# Shaping a minibinder against the copper chaperone PCu(A)C

The target was the copper chaperone PCu(A)C from Hydrogenophilaceae.

Target sequence: MEMTRFVVRRNLLAWLVVGAVAGVTATAHAQAPVTITDPWVRATVPGQKATGAFLQITAHEAVTLVGGKTPVAPVVEIHEMKMVGDRMQMRALPNGLAIGAGQTVALEPGGYHVMLIDLPKAVEVGQKVPLTLTFTTTNGERLDVDIEAEVRPLGRMGRPMSHGGLGHGPQR

Starting binder: MLTREQQLQKLLMYFFWIFMMGKMLLRSGKISKKQFRKFYKALDKEFRRYFKDEPEIRAFWKEFVKAN

This is the structural model for those sequences.
Amino acid sequence: MEMTRFVVRRNLLAWLVVGAVAGVTATAHAQAPVTITDPWVRATVPGQKATGAFLQITAHEAVTLVGGKTPVAPVVEIHEMKMVGDRMQMRALPNGLAIGAGQTVALEPGGYHVMLIDLPKAVEVGQKVPLTLTFTTTNGERLDVDIEAEVRPLGRMGRPMSHGGLGHGPQR
Amino acid sequence: MLTREQQLQKLLMYFFWIFMMGKMLLRSGKISKKQFRKFYKALDKEFRRYFKDEPEIRAFWKEFVKAN
């Protein structure tokens, strides 16, 4: 008798869950082709007229990152920096960055990144930077993805250090 | 979780990136030589603070700056 009551109660919960999933499914049919995670912008030092935005892009279908815009900078470019021996090479990618279906690309200073150029004002810790990234899909459609990037200080990396390497400070 | 060596390597790459961005602005005429020297002085001060106990990394920084 009690085992039968338990099974009936479980089935009633399953009916409620199915109803909620159906509602969410109707809303979720607008899933974007990309997911952006951990967006941030580096704070400027005195005299700095450009900075970078850093993030991860997961493409759920093949796309090309072709540009972006932000109210904090008149010029936004997709750049690559790579180390060749002791030399750095930094260049714009005028044809953008192709990202295959199922790929995650980290935008970071030793690789691909978003440049914010001709800054009229310093970008300071505590600010949030609205950023629109523009992609093209394989069928040629334009996709704009709006994100908000936190501003992080010079000498901080993306995520906080987990075991306190540089975070402890030196002893006197 | 990043190791201490990986953390230092990533931090060093950010300093390289900031320096090269400053050089790009100088070469394009967006900042003057005087403005670049002030910027570099500020950057080098922060570098020495973060890498005070890393003499090999500091030597590498000096060579990188000379080369670029």

All structures and outcomes here were computed predictions, untested by experiment.

## Design 1

Y14→D + W17→F changed two aromatics in the binder's helix 1. Y14 had touched target W40, R42, P109 and M157; W17 had nestled among target residues including F54, M81 and M115, hydrogen-bonding to H113.

Predicted affinity rose sharply, and this design became the reference, the basis for further edits and comparisons. D14 formed a salt bridge with target R42, while F17 filled the hydrophobic pocket without the hydrogen bond. Charge pairing plausibly helped, though the edits were not separated.

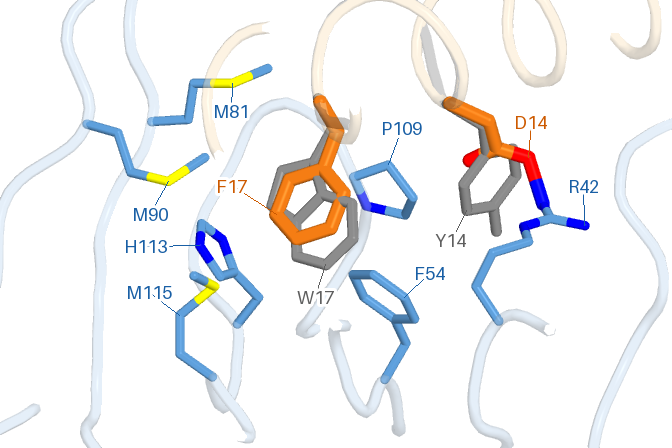
Y14→D + W17→F near target R42, F54 and H113, with old side chains gray, new ones orange and target residues blue. Here and below, any dashes link polar atoms that lie close in one sampled model; the text counts only contacts that most of the models share.

## Design 2

R37→E reversed a helix 2 charge that had no lasting target contact. Predicted affinity held level, and the reference stayed. The pose shifted, but E37 also found no partner, probably explaining the indifference.

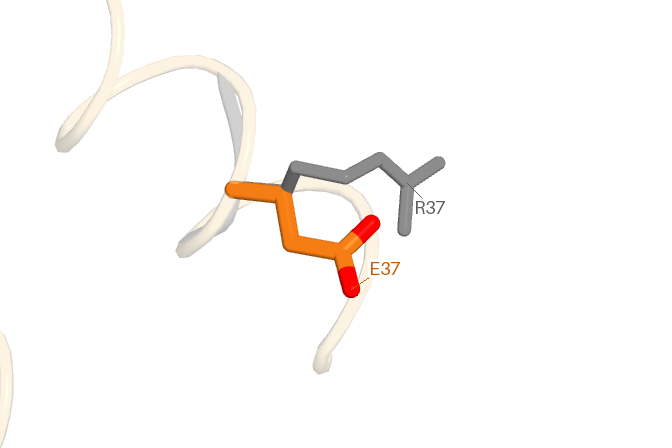
R37→E, with no target residue close enough to draw.

## Design 3

In M21→R + A67→Y, helix 1's methionine had touched target Q48, A50, T51, M90 and M115, and helix 3's alanine had made a backbone hydrogen bond to target R87.

The modelled interaction got much weaker, and the binder could not be placed reliably. Burying a charge among methionines may have been costly, but no dependable contacts could confirm this.

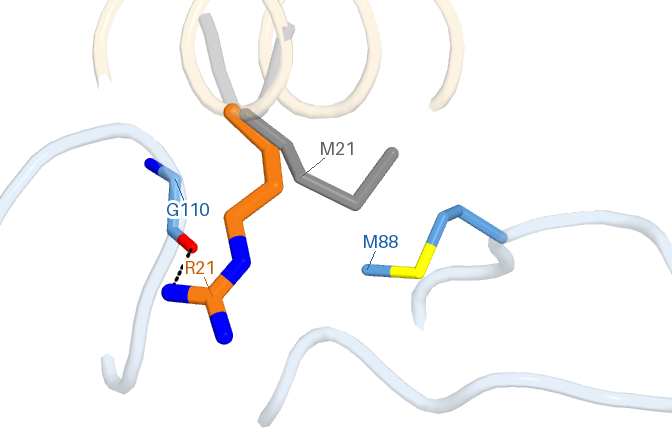
M21→R with target M88 and G110.

## Design 4

Y50→N replaced a helix 2 ring lying against target G155 and R156. Predicted affinity increased greatly, making this the reference. N50 still touched G155 and hydrogen-bonded to the backbone of R156. A small amide probably suited this loop's accessible backbone better than a bulky ring.

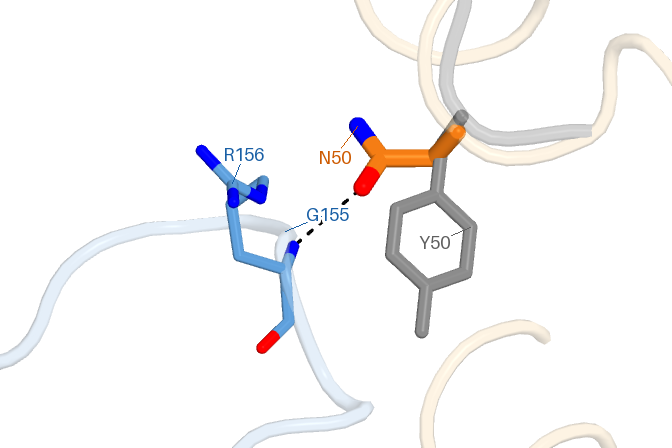
Y50→N beside target G155 and R156.

## Design 5

I31→L altered a binder loop residue resting on target K49. The modelled interaction was essentially unchanged, so I31 stayed. Leucine, similarly sized and nonpolar, made the same contact.

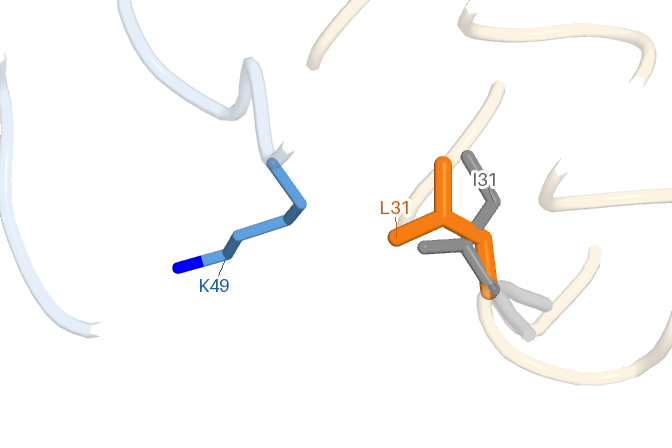
I31→L beside target K49.

## Design 6

A67→L enlarged a helix 3 residue that only grazed target R87. Predicted affinity hardly moved. Leucine reached target D86 and made a backbone hydrogen bond to R87, apparently too little to displace the reference.

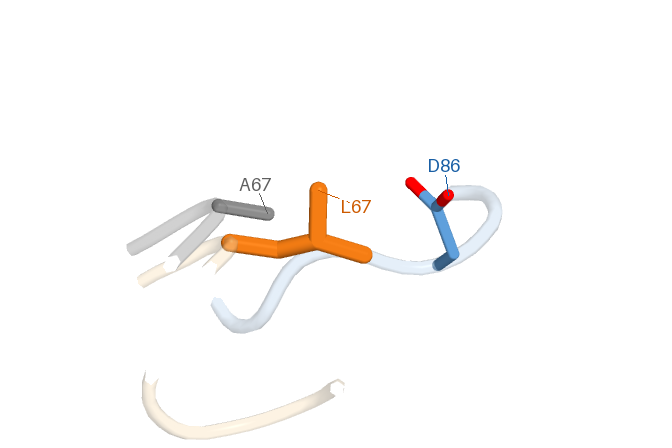
A67→L beside target D86.

## Design 7

D14→Y + F39→T changed the partner of target R42 and a helix 2 ring covering target V45, G47 and Q48.

Predicted affinity fell steeply. Y14 touched target W40, F54 and P109, and T39 hydrogen-bonded to the target backbone from P46 to Q48. These contacts probably could not repay the lost salt bridge and ring packing, though each edit's share was unknown.

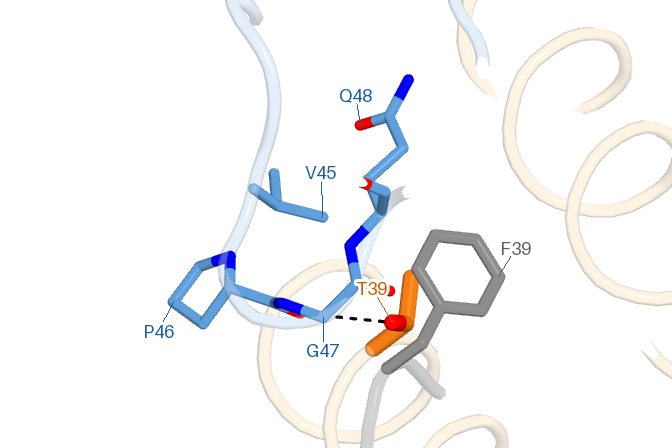
F39→T along target V45, P46, G47 and Q48.

## Design 8

Before M24→N + F64→M, helix 1's methionine had met target H79, M90 and M115, and helix 3's ring had met target M88.

The pair was predicted to leave binding about the same and was not kept. N24 only brushed the target, M64 had no steady partner, and binder K30 lost its salt bridge to target D118. The contacts did not explain this tolerance.

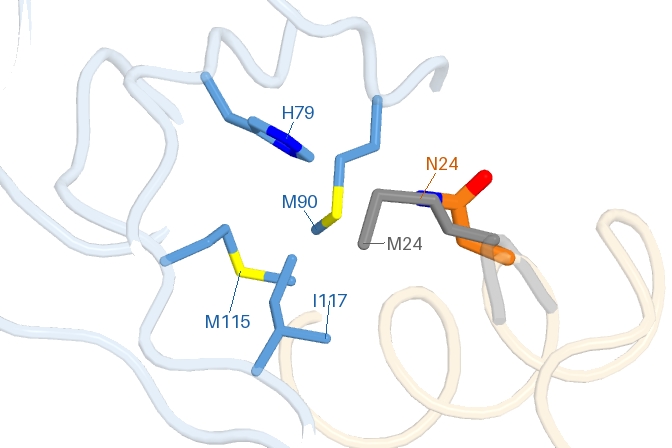
M24→N near target H79, M90 and M115.

## Design 9

D14→E lengthened the acid paired with target R42. Predicted affinity stayed similar, and D14 remained. Glutamate preserved the salt bridge and touched target P109, suggesting that charge mattered more than length.

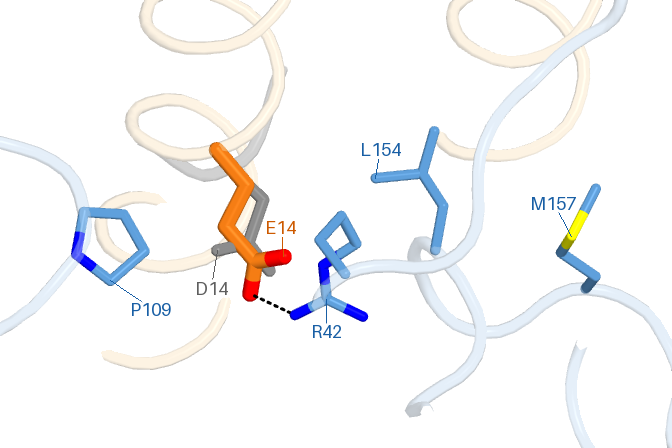
D14→E near target R42 and P109.

## Design 10

M20→V + R27→Y edited helix 1, where M20 had touched target M81 and M88, and R27 had sat near the likewise positive target R87.

No clear change in predicted affinity followed, so the reference stood. In a shifted pose, V20 met target M88, Q89 and M90, while Y27 lacked a partner. One nonpolar contact seemingly substituted for another.

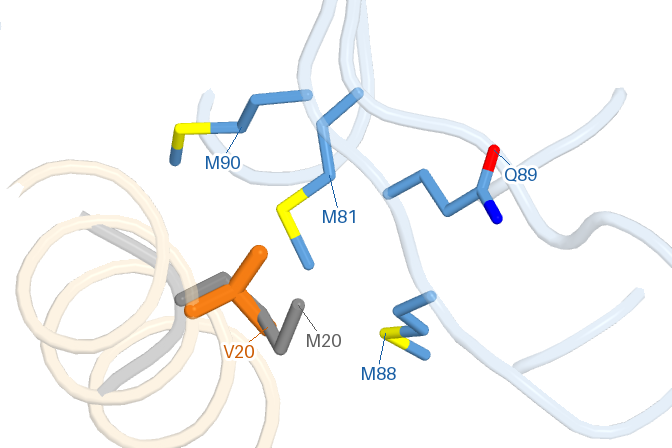
M20→V near target M81, M88, Q89 and M90.

## Design 11

I18→W + A67→D replaced a helix 1 residue against target R42 and L154, and the alanine grazing target R87.

Together they were predicted to impair binding severely. W18 reached additional target residues, including A43 and T44, but binder L25 and I31 lost target K49. The large indole may have disturbed neighboring packing; D67, despite a backbone hydrogen bond to R87, may have repelled target D86.

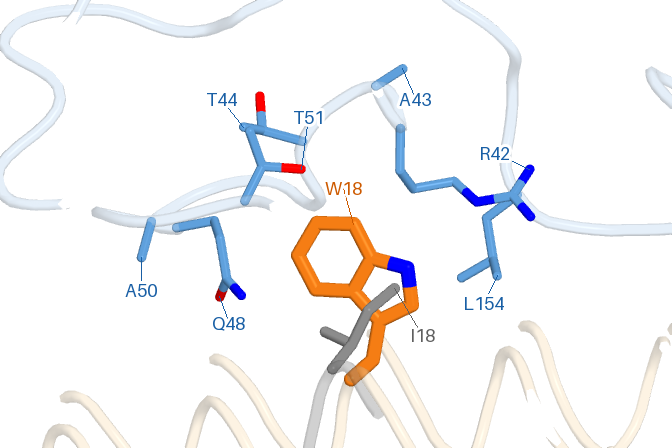
I18→W among target R42, A43, T44 and L154.

## Design 12

M21→F + R27→D changed the methionine against target A50, T51, M90 and M115, and the arginine near target R87.

The modelled interaction kept roughly its strength, and neither edit was retained. F21 preserved those contacts and added target G52, apparently an equivalent hydrophobic fit. D27 formed no salt bridge.

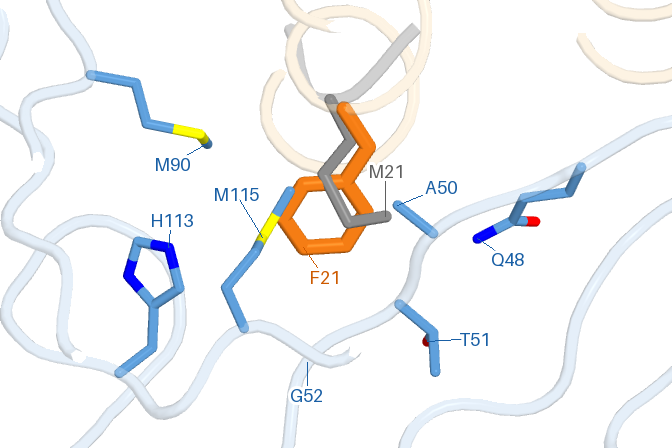
M21→F among target A50, G52, M90 and M115.

## Design 13

F17→W + K30→R involved the ring in the target's F54 pocket and a loop lysine that touched target I117 and paired with D118.

Predicted affinity was about unchanged, leaving the reference in place. W17 hydrogen-bonded to target H113, and R30 preserved the lysine's contacts. Either aromatic seemed adequate, pointing to D14 as the likelier source of design 1's gain.

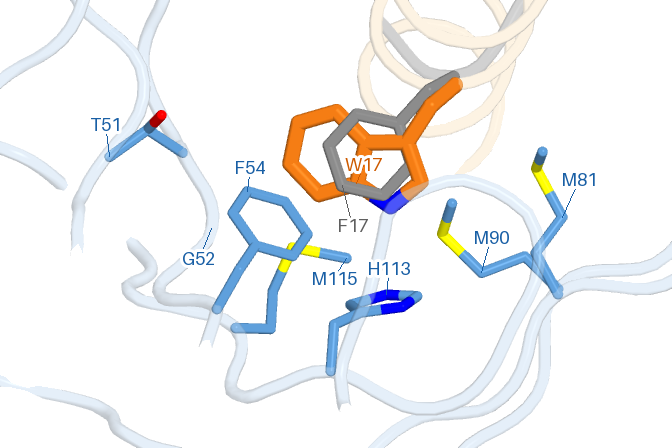
F17→W among target F54, M81, H113 and M115.

## Design 14

L11→Y + F15→Y placed tyrosines at helix 1 positions that had touched target G155 and L154, respectively.

Predicted affinity decreased. Y11 spread along target G155 to M157 and Y15 hydrogen-bonded to the G155 backbone, but binder N50 lost its G155 contact. The tyrosines perhaps crowded an already well-fitted loop.

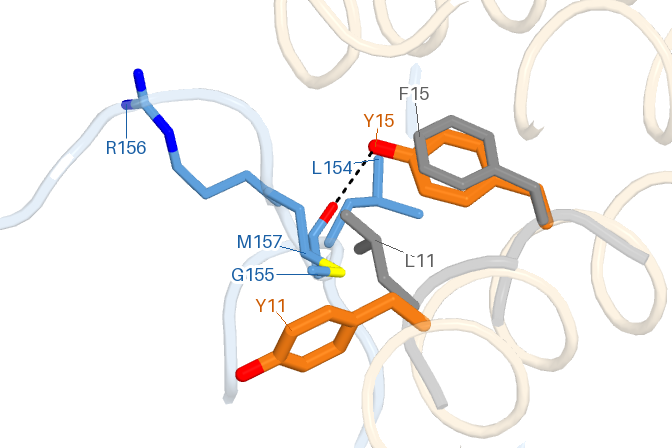
L11→Y + F15→Y beside target L154 through M157.

## Design 15

In F15→K + M20→Y, the phenylalanine had leaned on target L154 and the methionine on target M81 and M88.

The modelled interaction became far weaker. The pose moved, with K15 near the positive target R42 and Y20 hydrogen-bonded to the backbone of target M88. Charge repulsion and lost hydrophobic packing were both plausible causes.

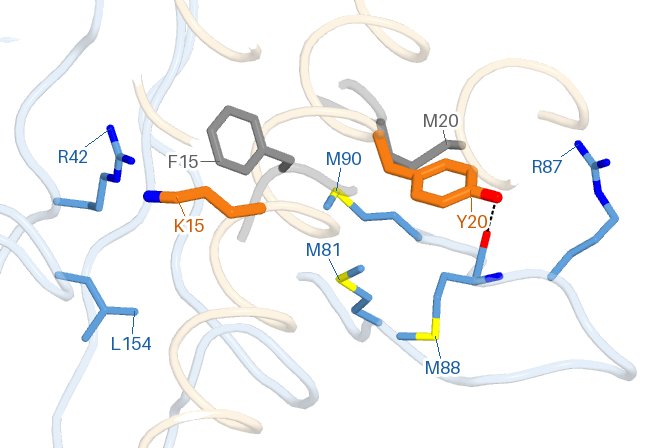
F15→K + M20→Y near target R42, M81, M88 and L154.

## Design 16

L25→W + L43→M replaced a helix 1 leucine against target K49 and A50, and a helix 2 leucine skimming target V45 and L154.

A large fall in predicted affinity followed. W25 touched target A50 and I117, binder K30 lost I117, and binder I31 lost K49; M43 remained marginal. Tryptophan may have pushed the binder's loop aside, although it was not tested alone.

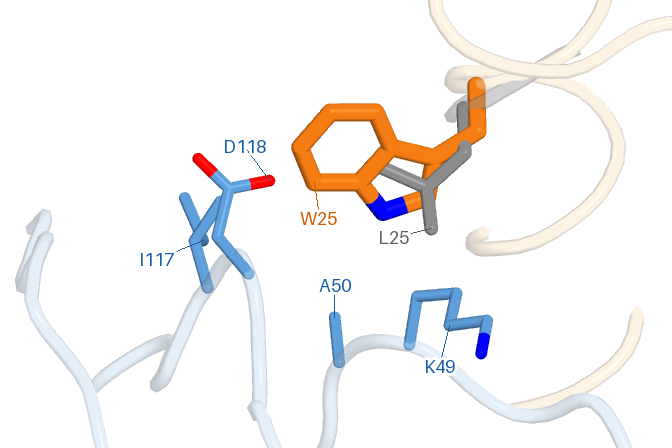
L25→W near target K49, A50, I117 and D118.

## Design 17

M21→A + A67→R shortened the side chain against target A50, T51, M90 and M115 and lengthened the one grazing target R87.

Predicted affinity rose, and both edits entered the reference. R67 formed a salt bridge with target D86 and a backbone hydrogen bond to R87. A21 made little contact, but binder F17, I18 and M24 gained target T51, Q48 and I117, respectively. The charge pair, closer seating of helix 1, or both could have helped.

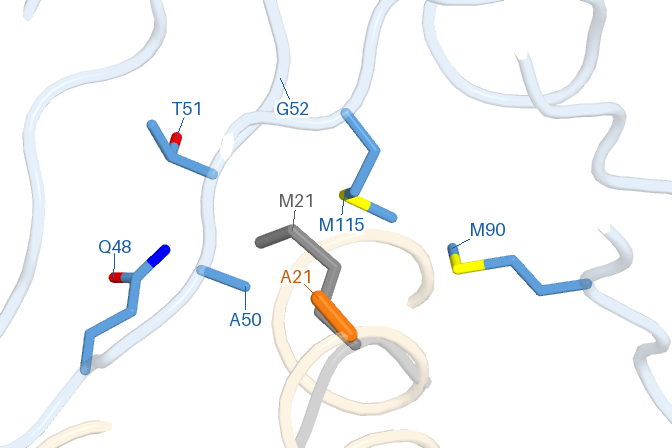
M21→A near target A50, T51, M90 and M115.

## Design 18

F17→N + A42→T changed the ring in the target's F54 pocket and a helix 2 alanine against target V45 and P46.

The modelled interaction got weaker. N17 hydrogen-bonded to target H113 but no longer reached F54, M90 or M115; T42 added a hydrogen bond to the backbone of target P46. An underfilled pocket probably outweighed the polar gains.

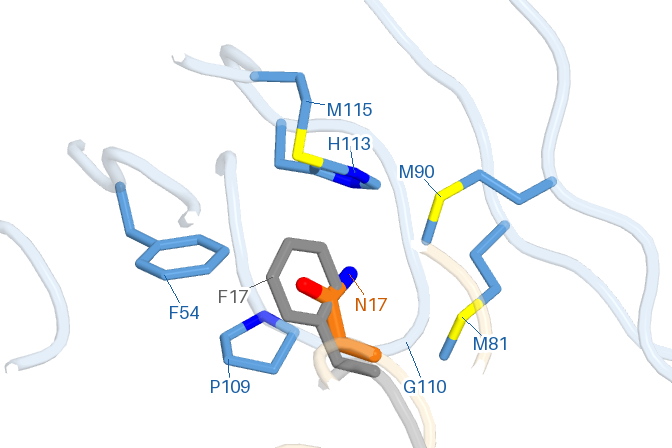
F17→N among target F54, M81, P109 and H113.

## Design 19

I18→V + A42→Y trimmed the residue against target R42, Q48 and L154 and enlarged the one against target V45 and P46.

Predicted affinity remained comparable, and the reference held. V18 retained only target L154, and Y42 only target P46, suggesting that the lost contacts were dispensable here.

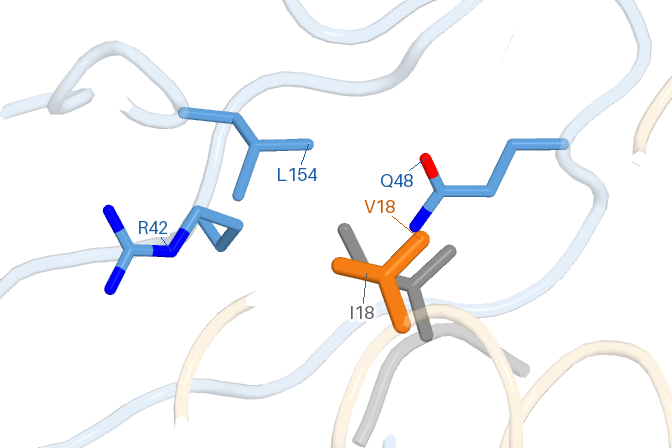
I18→V near target R42, Q48 and L154.

## What the target wants from a binder

Design 17 was best overall, carrying Y14→D + W17→F + M21→A + Y50→N + A67→R, with predicted affinity far above the start.

Final binder: MLTREQQLQKLLMDFFFIFMAGKMLLRSGKISKKQFRKFYKALDKEFRRNFKDEPEIRAFWKEFVKRN

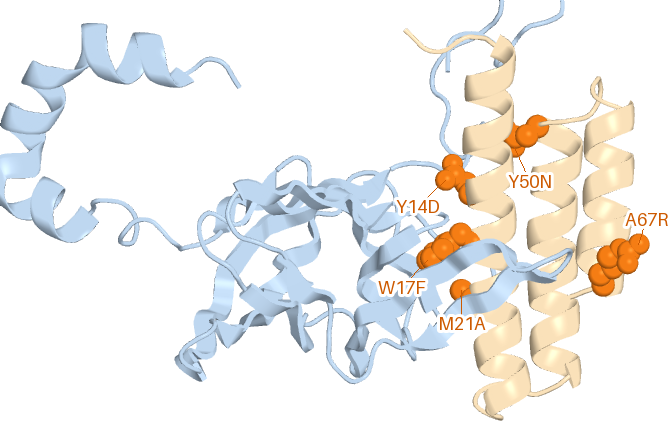
The final complex, with the target pale blue, the binder pale orange and side chains differing from the start as orange spheres.

On the binder's helix 1, the predictions favored an acid at 14 facing target R42 and an aromatic at 17 filling the target pocket of F54, M81 and H113. Nonpolar residues at 11, 15, 18, 20 and 25 supported them. Elsewhere, they favored asparagine at 50 against the target's R156 backbone and, as a pair, alanine at 21 with arginine at 67 beside target D86. Phenylalanine remained at 39, covering target V45.

The changes to avoid, all inferred from paired edits, were positive charge at binder 15 or 21, tryptophan at 18 or 25, tyrosines at 11 and 15 together, a small polar residue at 17, and losing the acid at 14 along with the ring at 39. The predictions favored matched charge and fitting size over simply adding contacts.